# Fitting a minibinder to a proline-rich loop on a TetR protein

A proline sits in the middle of a surface loop on our target, a putative TetR regulatory protein from Actinomycetes. Other prolines flank it, and the nearby helices carry a mix of polar and charged side chains. We follow a 71-residue minibinder as it is edited against this surface. Every structure and outcome here comes from a computed prediction, not a measurement.

The target: MTSSTRRPRRTQAQRRDAARAAILETAVRLLAGGGYSNMTLADLGERAGYSRSLAAHYFGSKPKLLAAIIDHVRESSPPSMPDTLRGVGRIETEIIKFFDGLVTDAENIRAYIVIAHEAATSLPELLPMIHEQNVALRTRIEADLREGIRDGTVRPDLEPVSLSIAITTMIRGVAWEWFTDPNLDVMACRQAVLDQVRVLTATTT

The starting binder: DPERDYIRKMYEWLRRVIKRKIRKAEEDGDEEKAARLRRILRGLDEAYAAYRAGKVSAEAVLDFRGKIPPN

Backbone model:
């Protein structure tokens, strides 16, 4: 028996949090790689290095697991830039944040896209959660457009609701295109989106 | 300081992503990829330490966004 230096023990709550996170990360990998559809909660528990019963205990069902993955993906997003920017600058920070997540941690974005597809086809109970995620980004960009109109940095003749949808659609469209075409120059696409936002918002000379 | 707070959060986020990719590479038996990722992680840790010491700008940390393999 070899002796070792004693380490501080995790609390029971810390052990449960670690196990839950490991199972979620395993599920994200499987969704991103296309192997999830026939896997049971028991298999996920085992793959994550835990008991066969633990995933079912934490999540209850595959649809509830998918809902928890949506939350996990959101919480795993890159940090927001400081809130000192206004108008177009804030819109640009949201676009940069999206692309940082996409190019640095593609598995999360791929898992989200798979779940959104399931919500639109076989698991409509997930649609409200997907809608909530989509609306959150649109609402931030809409607010930034309205602020820019108020302070004169965005041209005043824009319609902020429809333009915020157009902008979020451009960035999600790049992500979808990249999912189907791994040779896509994602960073050139990011620059094109940023350039288009500047053109669309530019004040009259 | 809003910039220092943002760079700290970016460093922590990048670190979490790299460490997860190292675990995956180890699970896959891809030691060459794991070694590459460990070098990137050391570079990130060095860049952040230098940023904290005032020796480099925030860009030294932010540049790692493009250095991590996406897969």
């Amino acid at each position: 028996m070899t002796s070792s230096t004693r380490r501080p023990r995790r609390t029971q709550a810390q052990r449960r949090d670690a196990a839950r996170a490991a199972i979620l990360e395993t599920a994200v990998r499987l969704l991103a790689g296309g192997g999830y559809s026939n896997m049971t909660l028991a298999d996920l528990g085992e793959r994550a290095g835990y008991s066969r019963s633990l995933a079912a205990h934490y999540f209850g069902s595959k649809p509830k697991l998918l809902a928890a993955i949506i939350d996990h993906v959101r919480e795993s997003s890159p940090p927001s830039m400081p809130d000192t920017l206004r108008g177009v600058g804030r819109i640009e920070t949201e676009i940069i944040k999206f692309f940082d997540g996409l190019v640095t941690d593609a598995e999360n974005i791929r898992a989200y896209i798979v779940i959104a597809h399931e919500a639109a086809t076989s698991l409509p109970e997930l649609l409200p959660m997907i809608h909530e995620q989509n609306v959150a980004l649109r609402t931030r960009i809409e607010a930034d457009l309205r602020e820019g109109i108020r302070d004169g940095t965005v041209r005043p003749d824009l319609e902020p609701v429809s333009l915020s949808i157009a902008i979020t659609t451009m960035i999600r469209g790049v992500a979808w295109e990249w999912f189907t075409d791994p040779n896509l120059d994602v960073m050139a696409c990011r620059q094109a989106v940023l350039d288009q936002v500047r053109v669309l918002t530019a004040t009259t000379t | 300081d809003p910039e220092r707070d943002y760079i700290r959060k970016m460093y922590e986020w990048l670190r979490r992503v790299i460490k997860r990719k190292i675990r995956k590479a180890e699970e896959d038996g891809d030691e060459e990829k794991a070694a590459r990722l460990r070098r990137i992680l050391r570079g990130l840790d060095e860049a952040y330490a230098a940023y904290r010491a005032g020796k480099v700008s925030a860009e030294a940390v932010l540049d790692f966004r493009g250095k991590i393999p996406p897969n």

That central proline is the target's Pro79. The binder's first helix lays Tyr6, Lys9, Met10 and Trp13 against it, then runs on toward the target's Asp105, Glu25 and Arg29. The binder's third helix and tail approach the target's Asp100 and Thr104. In each round, a script edits the best design so far, which we call the current lead.

## The proline loop and the neighbouring helix

Round 1 pairs M10H with R65M, and the variant is predicted to bind far less tightly than the current lead. In the lead, Met10 rests on the target's Pro79, while Arg65 forms a salt bridge with target Asp100 and a backbone hydrogen bond to Thr104. The variant cannot be placed reliably. Losing either the greasy contact or the charge pair could be responsible.

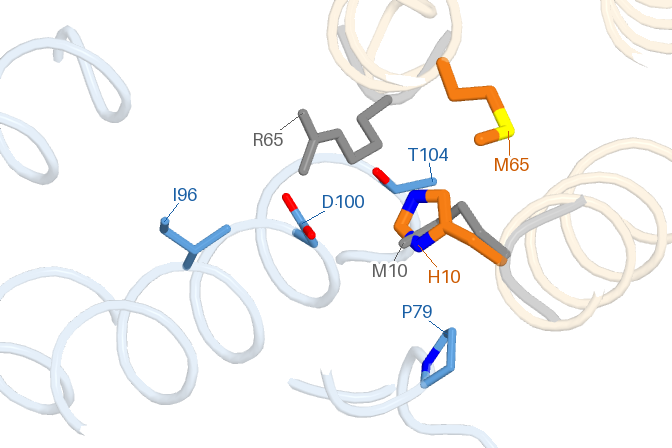
M10H and R65M laid onto the earlier pose, with old side chains gray, new ones orange, and target residues Pro79, Ile96, Asp100 and Thr104 blue. In every panel, a dashed line is a polar contact in that particular model; the text goes by what most predictions agree on, which may be fewer bonds.

Round 2 tries Y6F and W13N. Predicted verdict: a large loss. The binder's Tyr6 covers the target loop from Pro79 to Pro82. Its Trp13 spans target Ser77 to Pro79, reaches Gly101 and Thr104, and hydrogen-bonds to the Ser76 backbone. No dependable arrangement emerges for the variant. A small asparagine probably cannot replace that broad ring, though the missing tyrosine hydroxyl may also matter.

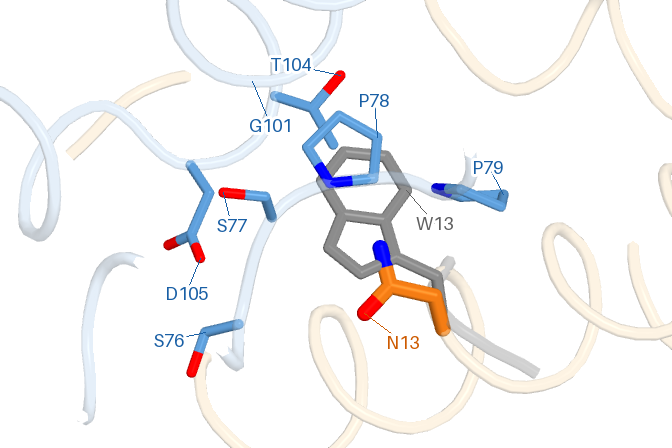
W13N laid onto the earlier pose, beside target Ser76 to Pro79, Gly101 and Thr104.

Round 3 evaluates V17L, P70L and N71D, which together hurt predicted binding. Leu17 keeps valine's contact with target Thr104 but drops Asp105. In the binder's tail, position 70 moves from target Trp178 to Val103, and position 71 still only grazes the surface. The binder's Trp13, Arg65 and Ile68 all lose contacts with Thr104, suggesting that the edits disturb how it sits there.

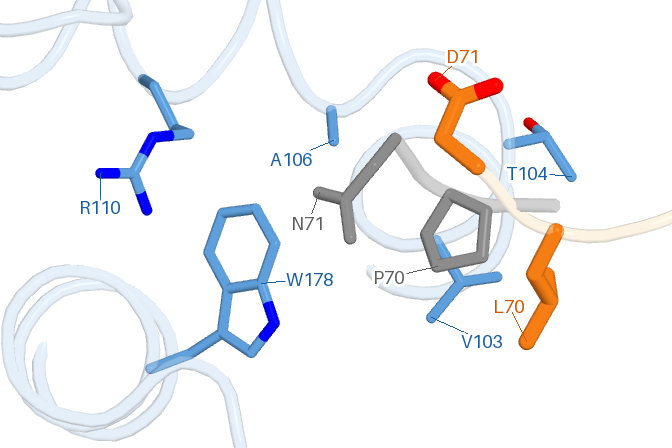
P70L and N71D near target Val103, Thr104, Ala106, Arg110 and Trp178.

## The charged face around Glu25 and Arg29

When you put E3M and K24F into the binder in round 4, predicted affinity rises. Met3 merely brushes target Pro82, where glutamate had no lasting contact. Lys24 had lain against the target's Arg29, and Phe24 now covers both Arg29 and Glu25. An aromatic face plausibly suits arginine better than another positive charge does, although neither edit is tested alone. Both are carried forward in the new lead.

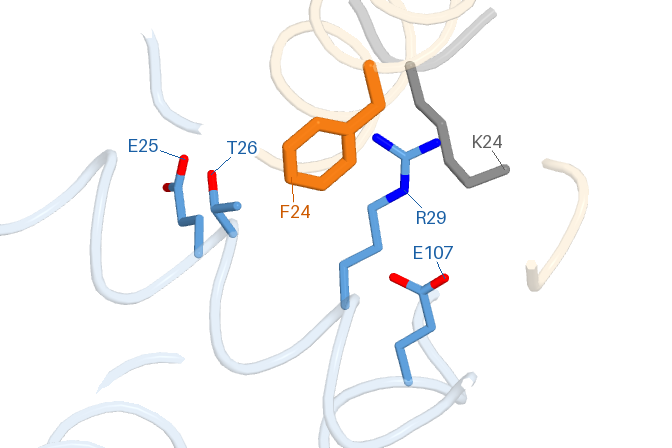
K24F beside target Glu25, Thr26, Arg29 and Glu107.

Round 5 brings R20E, R23M and I68L, and one would expect this variant to bind far more weakly than the current lead. The binder's Arg20 and Arg23 form salt bridges with target Asp105 and Glu25 respectively, and Ile68 leans on target Thr104. The variant's placement is too uncertain to read, but removing those positive charges and facing an acidic patch with glutamate is a likely cause.

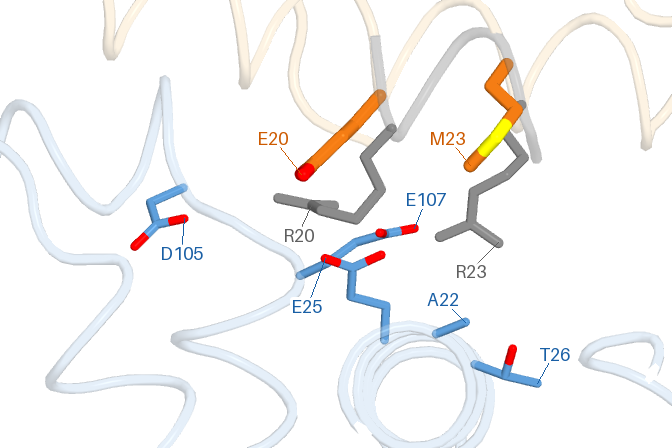
R20E and R23M with target Glu25, Thr26, Asp105 and Glu107.

## The binder's aromatic rings and tail

On the round 6 prediction, Y6Q with N71W would make binding weaker. Gln6 hydrogen-bonds to the backbone of target Ser80 and still meets Met81 and Pro82, but gives up tyrosine's contact with Pro79. The binder's Pro2 also leaves Pro82. In the tail, Trp71 trades a hydrogen bond to target Arg110 for packing against Ala106, Trp178 and Phe179. That added surface apparently does not repay what is lost.

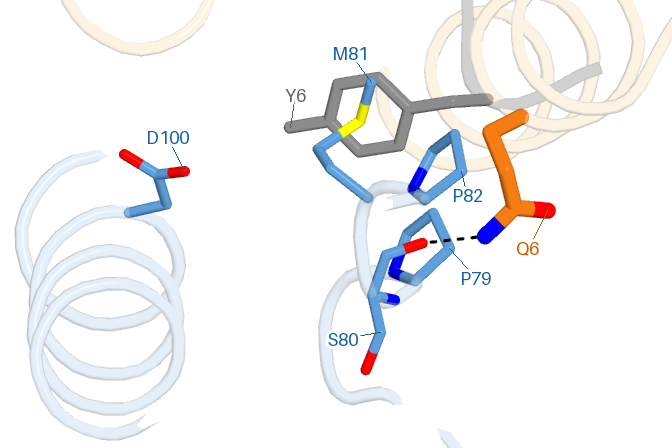
Y6Q against target Pro79, Ser80, Met81 and Pro82.

Taken together, round 7's W13Y, R65I and N71F are predicted to loosen binding. Tyr13 stays on the target loop and hydrogen-bonds to Thr104, but loses tryptophan's links to Ser76 and Gly101. Ile65 has no steady partner, so the salt bridge to target Asp100 disappears. Phe71 moves from target Arg110 to Val103 and Thr104. The losses at binder positions 13 and 65 are both reasonable suspects.

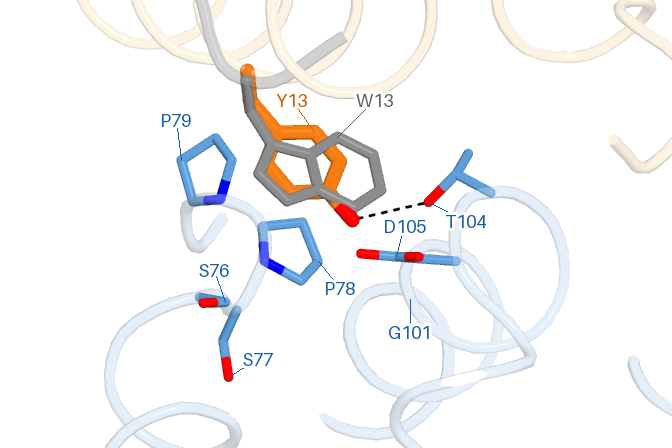
W13Y among target Ser76 to Pro79, Gly101 and Thr104.

## Along the binder's first helix

Round 8 tests M3F and E27R. Predicted verdict: about neutral. Phe3 skims target Pro82 just as methionine does. Glu27 hardly reaches the target, whereas Arg27 hydrogen-bonds to its Thr26 and the backbone of its Arg47. The new arginine also sits near the positive charge of target Arg29, which may cancel the benefit. The current lead stays.

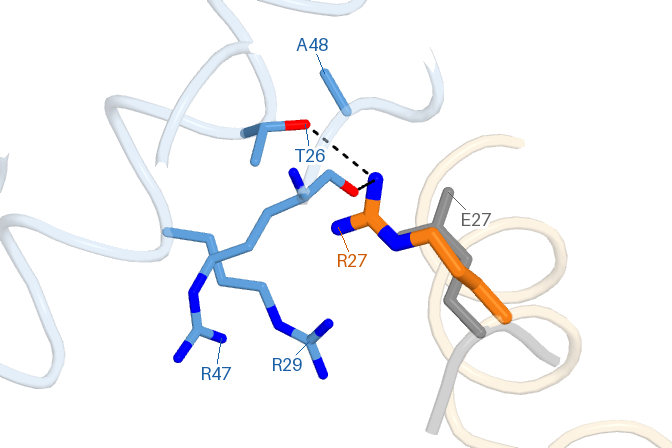
E27R near target Thr26, Arg29, Arg47 and Ala48.

Round 9 evaluates W13M, K19E and P70A, which hurt modelled binding. Met13 touches target Pro78 and Thr104 but lacks tryptophan's wider coverage and its hydrogen bond to Ser76. Binder position 19 stays clear of the target either way. Ala70 keeps target Trp178 but loses a backbone hydrogen bond with Ala106. A flexible chain seems a poor substitute for the flat ring, though the tail may contribute too.

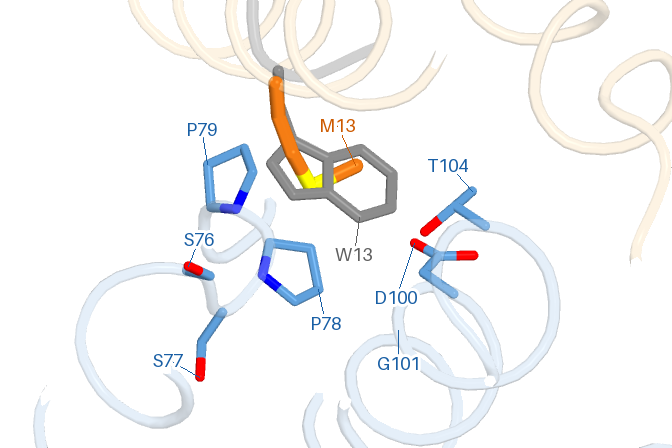
W13M with target Ser76 to Pro79, Gly101 and Thr104.

Put K9Q, R20V and R23N into the binder, as round 10 does, and computed affinity falls. Gln9 lies on target Pro79 much as lysine does. Val20 still touches target Glu25 but cannot pair with Asp105, and Asn23 loses the salt bridge to Glu25. As in round 5, the acidic patch appears to favor long, positive side chains.

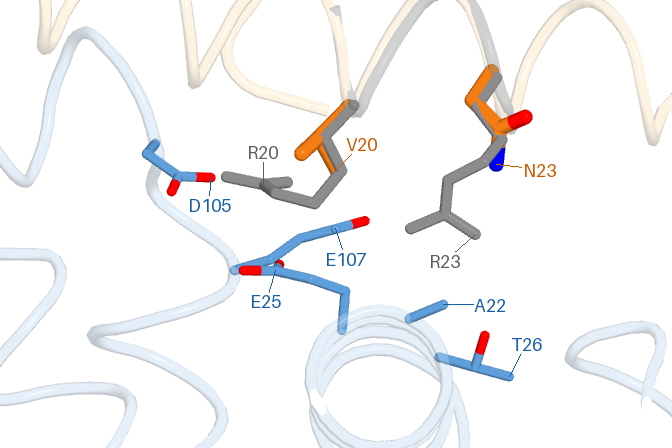
R20V and R23N facing target Glu25, Thr26, Asp105 and Glu107.

Round 11 combines K19E, E27R and N71D, and one would expect tighter binding than with the current lead. Glu19 remains out of contact. Arg27 replaces glutamate's glancing touch with a hydrogen bond to target Thr26 and packing against Ala48. Asp71 leaves target Arg110 to form a salt bridge with Arg29 and a backbone hydrogen bond to Glu107, despite sharing that residue's negative charge. The binder's Lys21 now pairs with Glu107, while its Pro70 lets go of target Ala106 and Trp178.

All three edits join the lead. Each has appeared before in a variant that brought no gain, so context seems to matter. Perhaps Asp71, by pairing with target Arg29, makes the area more welcoming to Arg27.

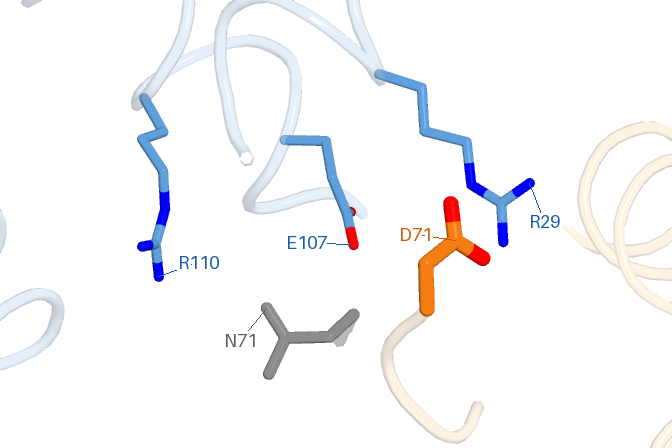
N71D with target Arg29, Glu107 and Arg110.

## The loop and the acidic patch

On the round 12 prediction, Y6F and M10Q would make binding far weaker. Phe6 keeps tyrosine's contacts from target Pro79 to Pro82, and Gln10 meets Pro79 as methionine does. Farther away, target Glu107 loses its salt bridge to the binder's Lys21 and its hydrogen bond to Asp71. Polar glutamine may suit a proline ring poorly, but the local contacts do not explain so large a drop.

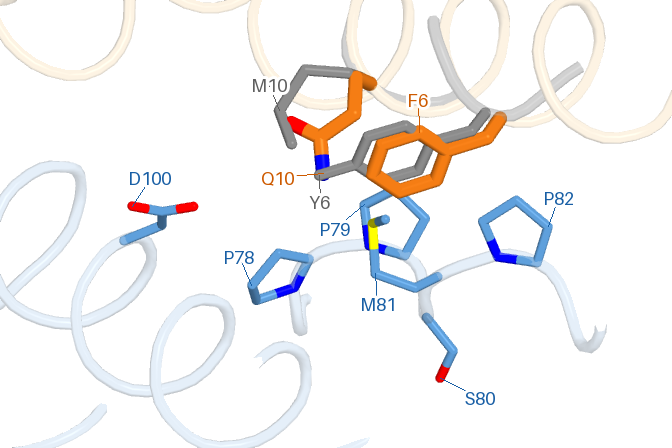
Y6F and M10Q along target Pro78 to Pro82.

Taken together, round 13's R20K and F24Y are predicted to leave binding about as tight as the current lead's. Lys20 preserves arginine's contacts with target Glu25 and Asp105 and adds a salt bridge to Glu107. Tyr24 stays on target Glu25 and Arg29, losing Thr26 but hydrogen-bonding to the Glu25 backbone. Keeping the charge and the ring seems sufficient here. Neither edit is adopted.

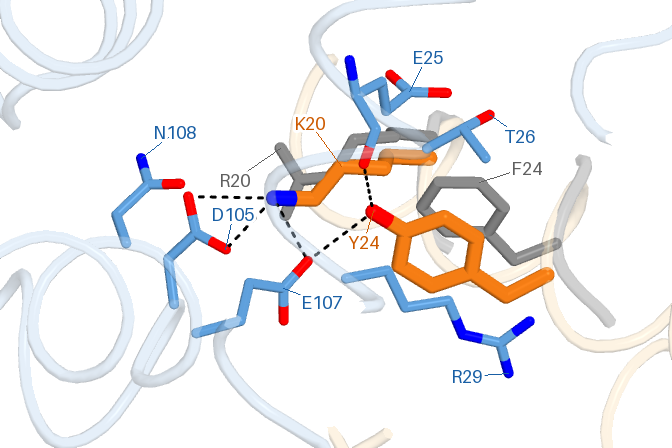
R20K and F24Y beside target Glu25, Thr26, Arg29, Asp105 and Glu107.

Round 14 tries Y6T, M10V and R20Y. Predicted verdict: a large loss. The lead's Tyr6 and Met10 cover the target's proline loop, and its Arg20 pairs with target Asp105. The variant settles into no trustworthy position. Short, branched threonine and valine offer less surface and favor helices less, while tyrosine lacks arginine's charge, so any of the edits could contribute.

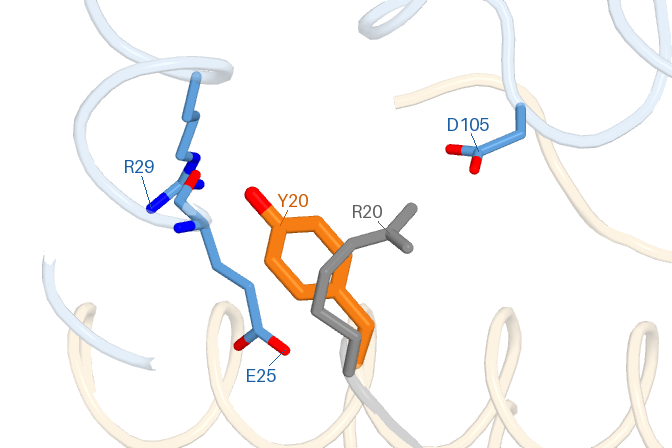
R20Y laid onto the earlier pose, with target Glu25, Arg29 and Asp105.

## From Asp100 across to Arg29

Round 15 evaluates K21H, R65E and I68F, which badly hurt predicted binding. His21 only grazes target Glu107, where lysine makes a salt bridge. Glu65 puts a negative charge beside target Asp100, probably turning arginine's attraction into repulsion. Phe68 touches target Thr104 more fully than isoleucine does, but the binder's Asp71 loses its hydrogen bond and packing with Glu107. The broken charge pairs are the likeliest explanation.

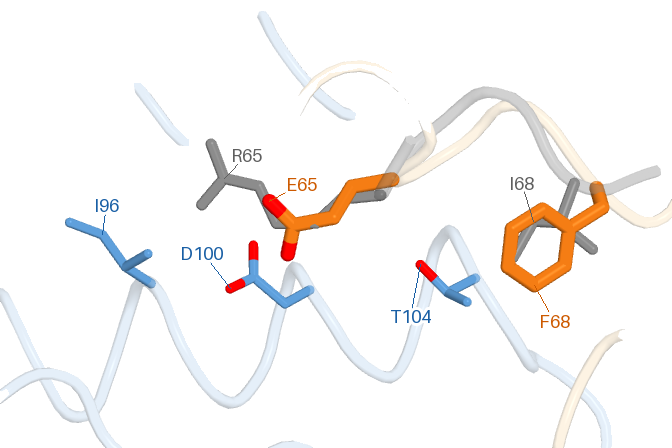
R65E and I68F near target Ile96, Asp100 and Thr104.

When R23M and R27E go into the binder in round 16, modelled affinity falls. Met23 makes only faint contact with target Glu25, in place of a salt bridge. Glu27 gives up the hydrogen bond to target Thr26 and just skims Arg47 and Ala48. Both edits remove polar links to the same target helix, so the cost may be shared.

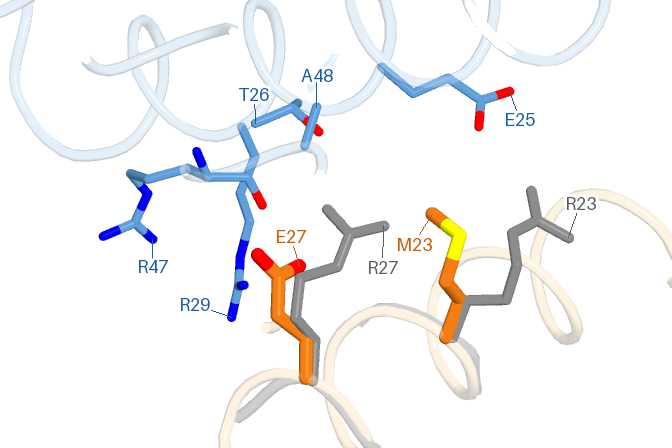
R23M and R27E with target Glu25, Thr26, Arg29, Arg47 and Ala48.

Round 17 makes W13L, V17N and R20K, and one would expect much weaker binding. Of tryptophan's target partners, Leu13 retains only Pro78. Asn17 stays against target Asp105 and adds a hydrogen bond to the Thr104 backbone, while Lys20 keeps the Asp105 salt bridge. The binder's Lys21 and Asp71 lose bonds to target Glu107. Since lysine at 20 is tolerated in round 13, suspicion falls mainly on the lost tryptophan, though V17N cannot be excluded.

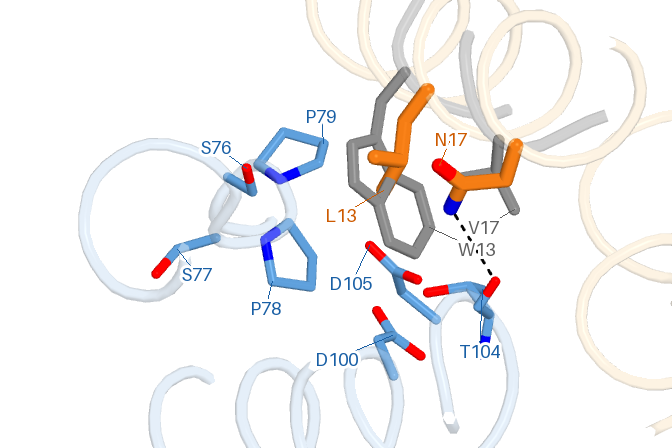
W13L and V17N among target Ser76 to Pro79, Thr104 and Asp105.

On the round 18 prediction, R20K, F24S and D28S would make binding weaker. Lys20 again holds target Asp105. Ser24 hydrogen-bonds to target Arg29 but no longer covers Glu25 and Thr26, and Ser28 forfeits aspartate's salt bridge with Arg29. The binder's Lys21, Arg27 and Asp71 lose polar bonds as well. The ring and the acid may help seat this whole end of the binder.

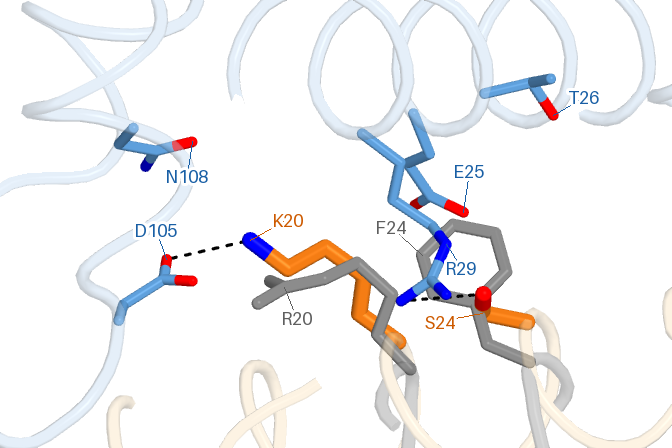
R20K and F24S beside target Glu25, Thr26, Arg29 and Asp105.

## The whole interface

The best design overall is the lead from round 11, carrying E3M, K19E, K24F, E27R and N71D. It is predicted to bind far better than the start, and its interface is modelled with confidence.

Its sequence: DPMRDYIRKMYEWLRRVIERKIRFAERDGDEEKAARLRRILRGLDEAYAAYRAGKVSAEAVLDFRGKIPPD

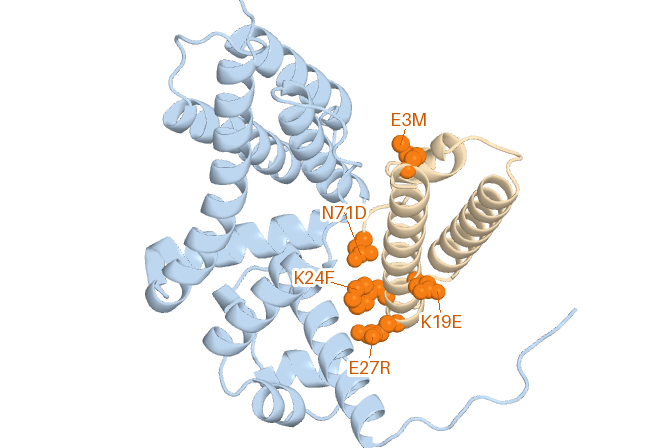
The whole final complex, with the target pale blue, the binder pale orange, and side chains that differ from the start as orange spheres.

Because the edits always come in groups, the preferences at single positions are inferences. On the target's proline loop, the predictions favor broad rings and nonpolar surface, supplied by the binder's Tyr6, Met10 and Trp13. Tryptophan both spans the gap from the loop to target Thr104 and bonds to the Ser76 backbone. Every variant that replaces one of these three fares worse.

Elsewhere, they favor matched charges. That means arginine or lysine at binder position 20 for target Asp105, Arg23 for target Glu25, Lys21 for target Glu107, and Arg65 for target Asp100. Around the target's Arg29, they favor a binder with phenylalanine or tyrosine at 24 and aspartates at 28 and 71, alongside an Arg27 that reaches target Thr26.

The predictions argue against shrinking the side chains on the proline loop, removing the positive charges that face the target's acids, or putting glutamate at binder position 20 or 65. Extra hydrophobic bulk in the binder's tail does not make up for such losses in any variant tried.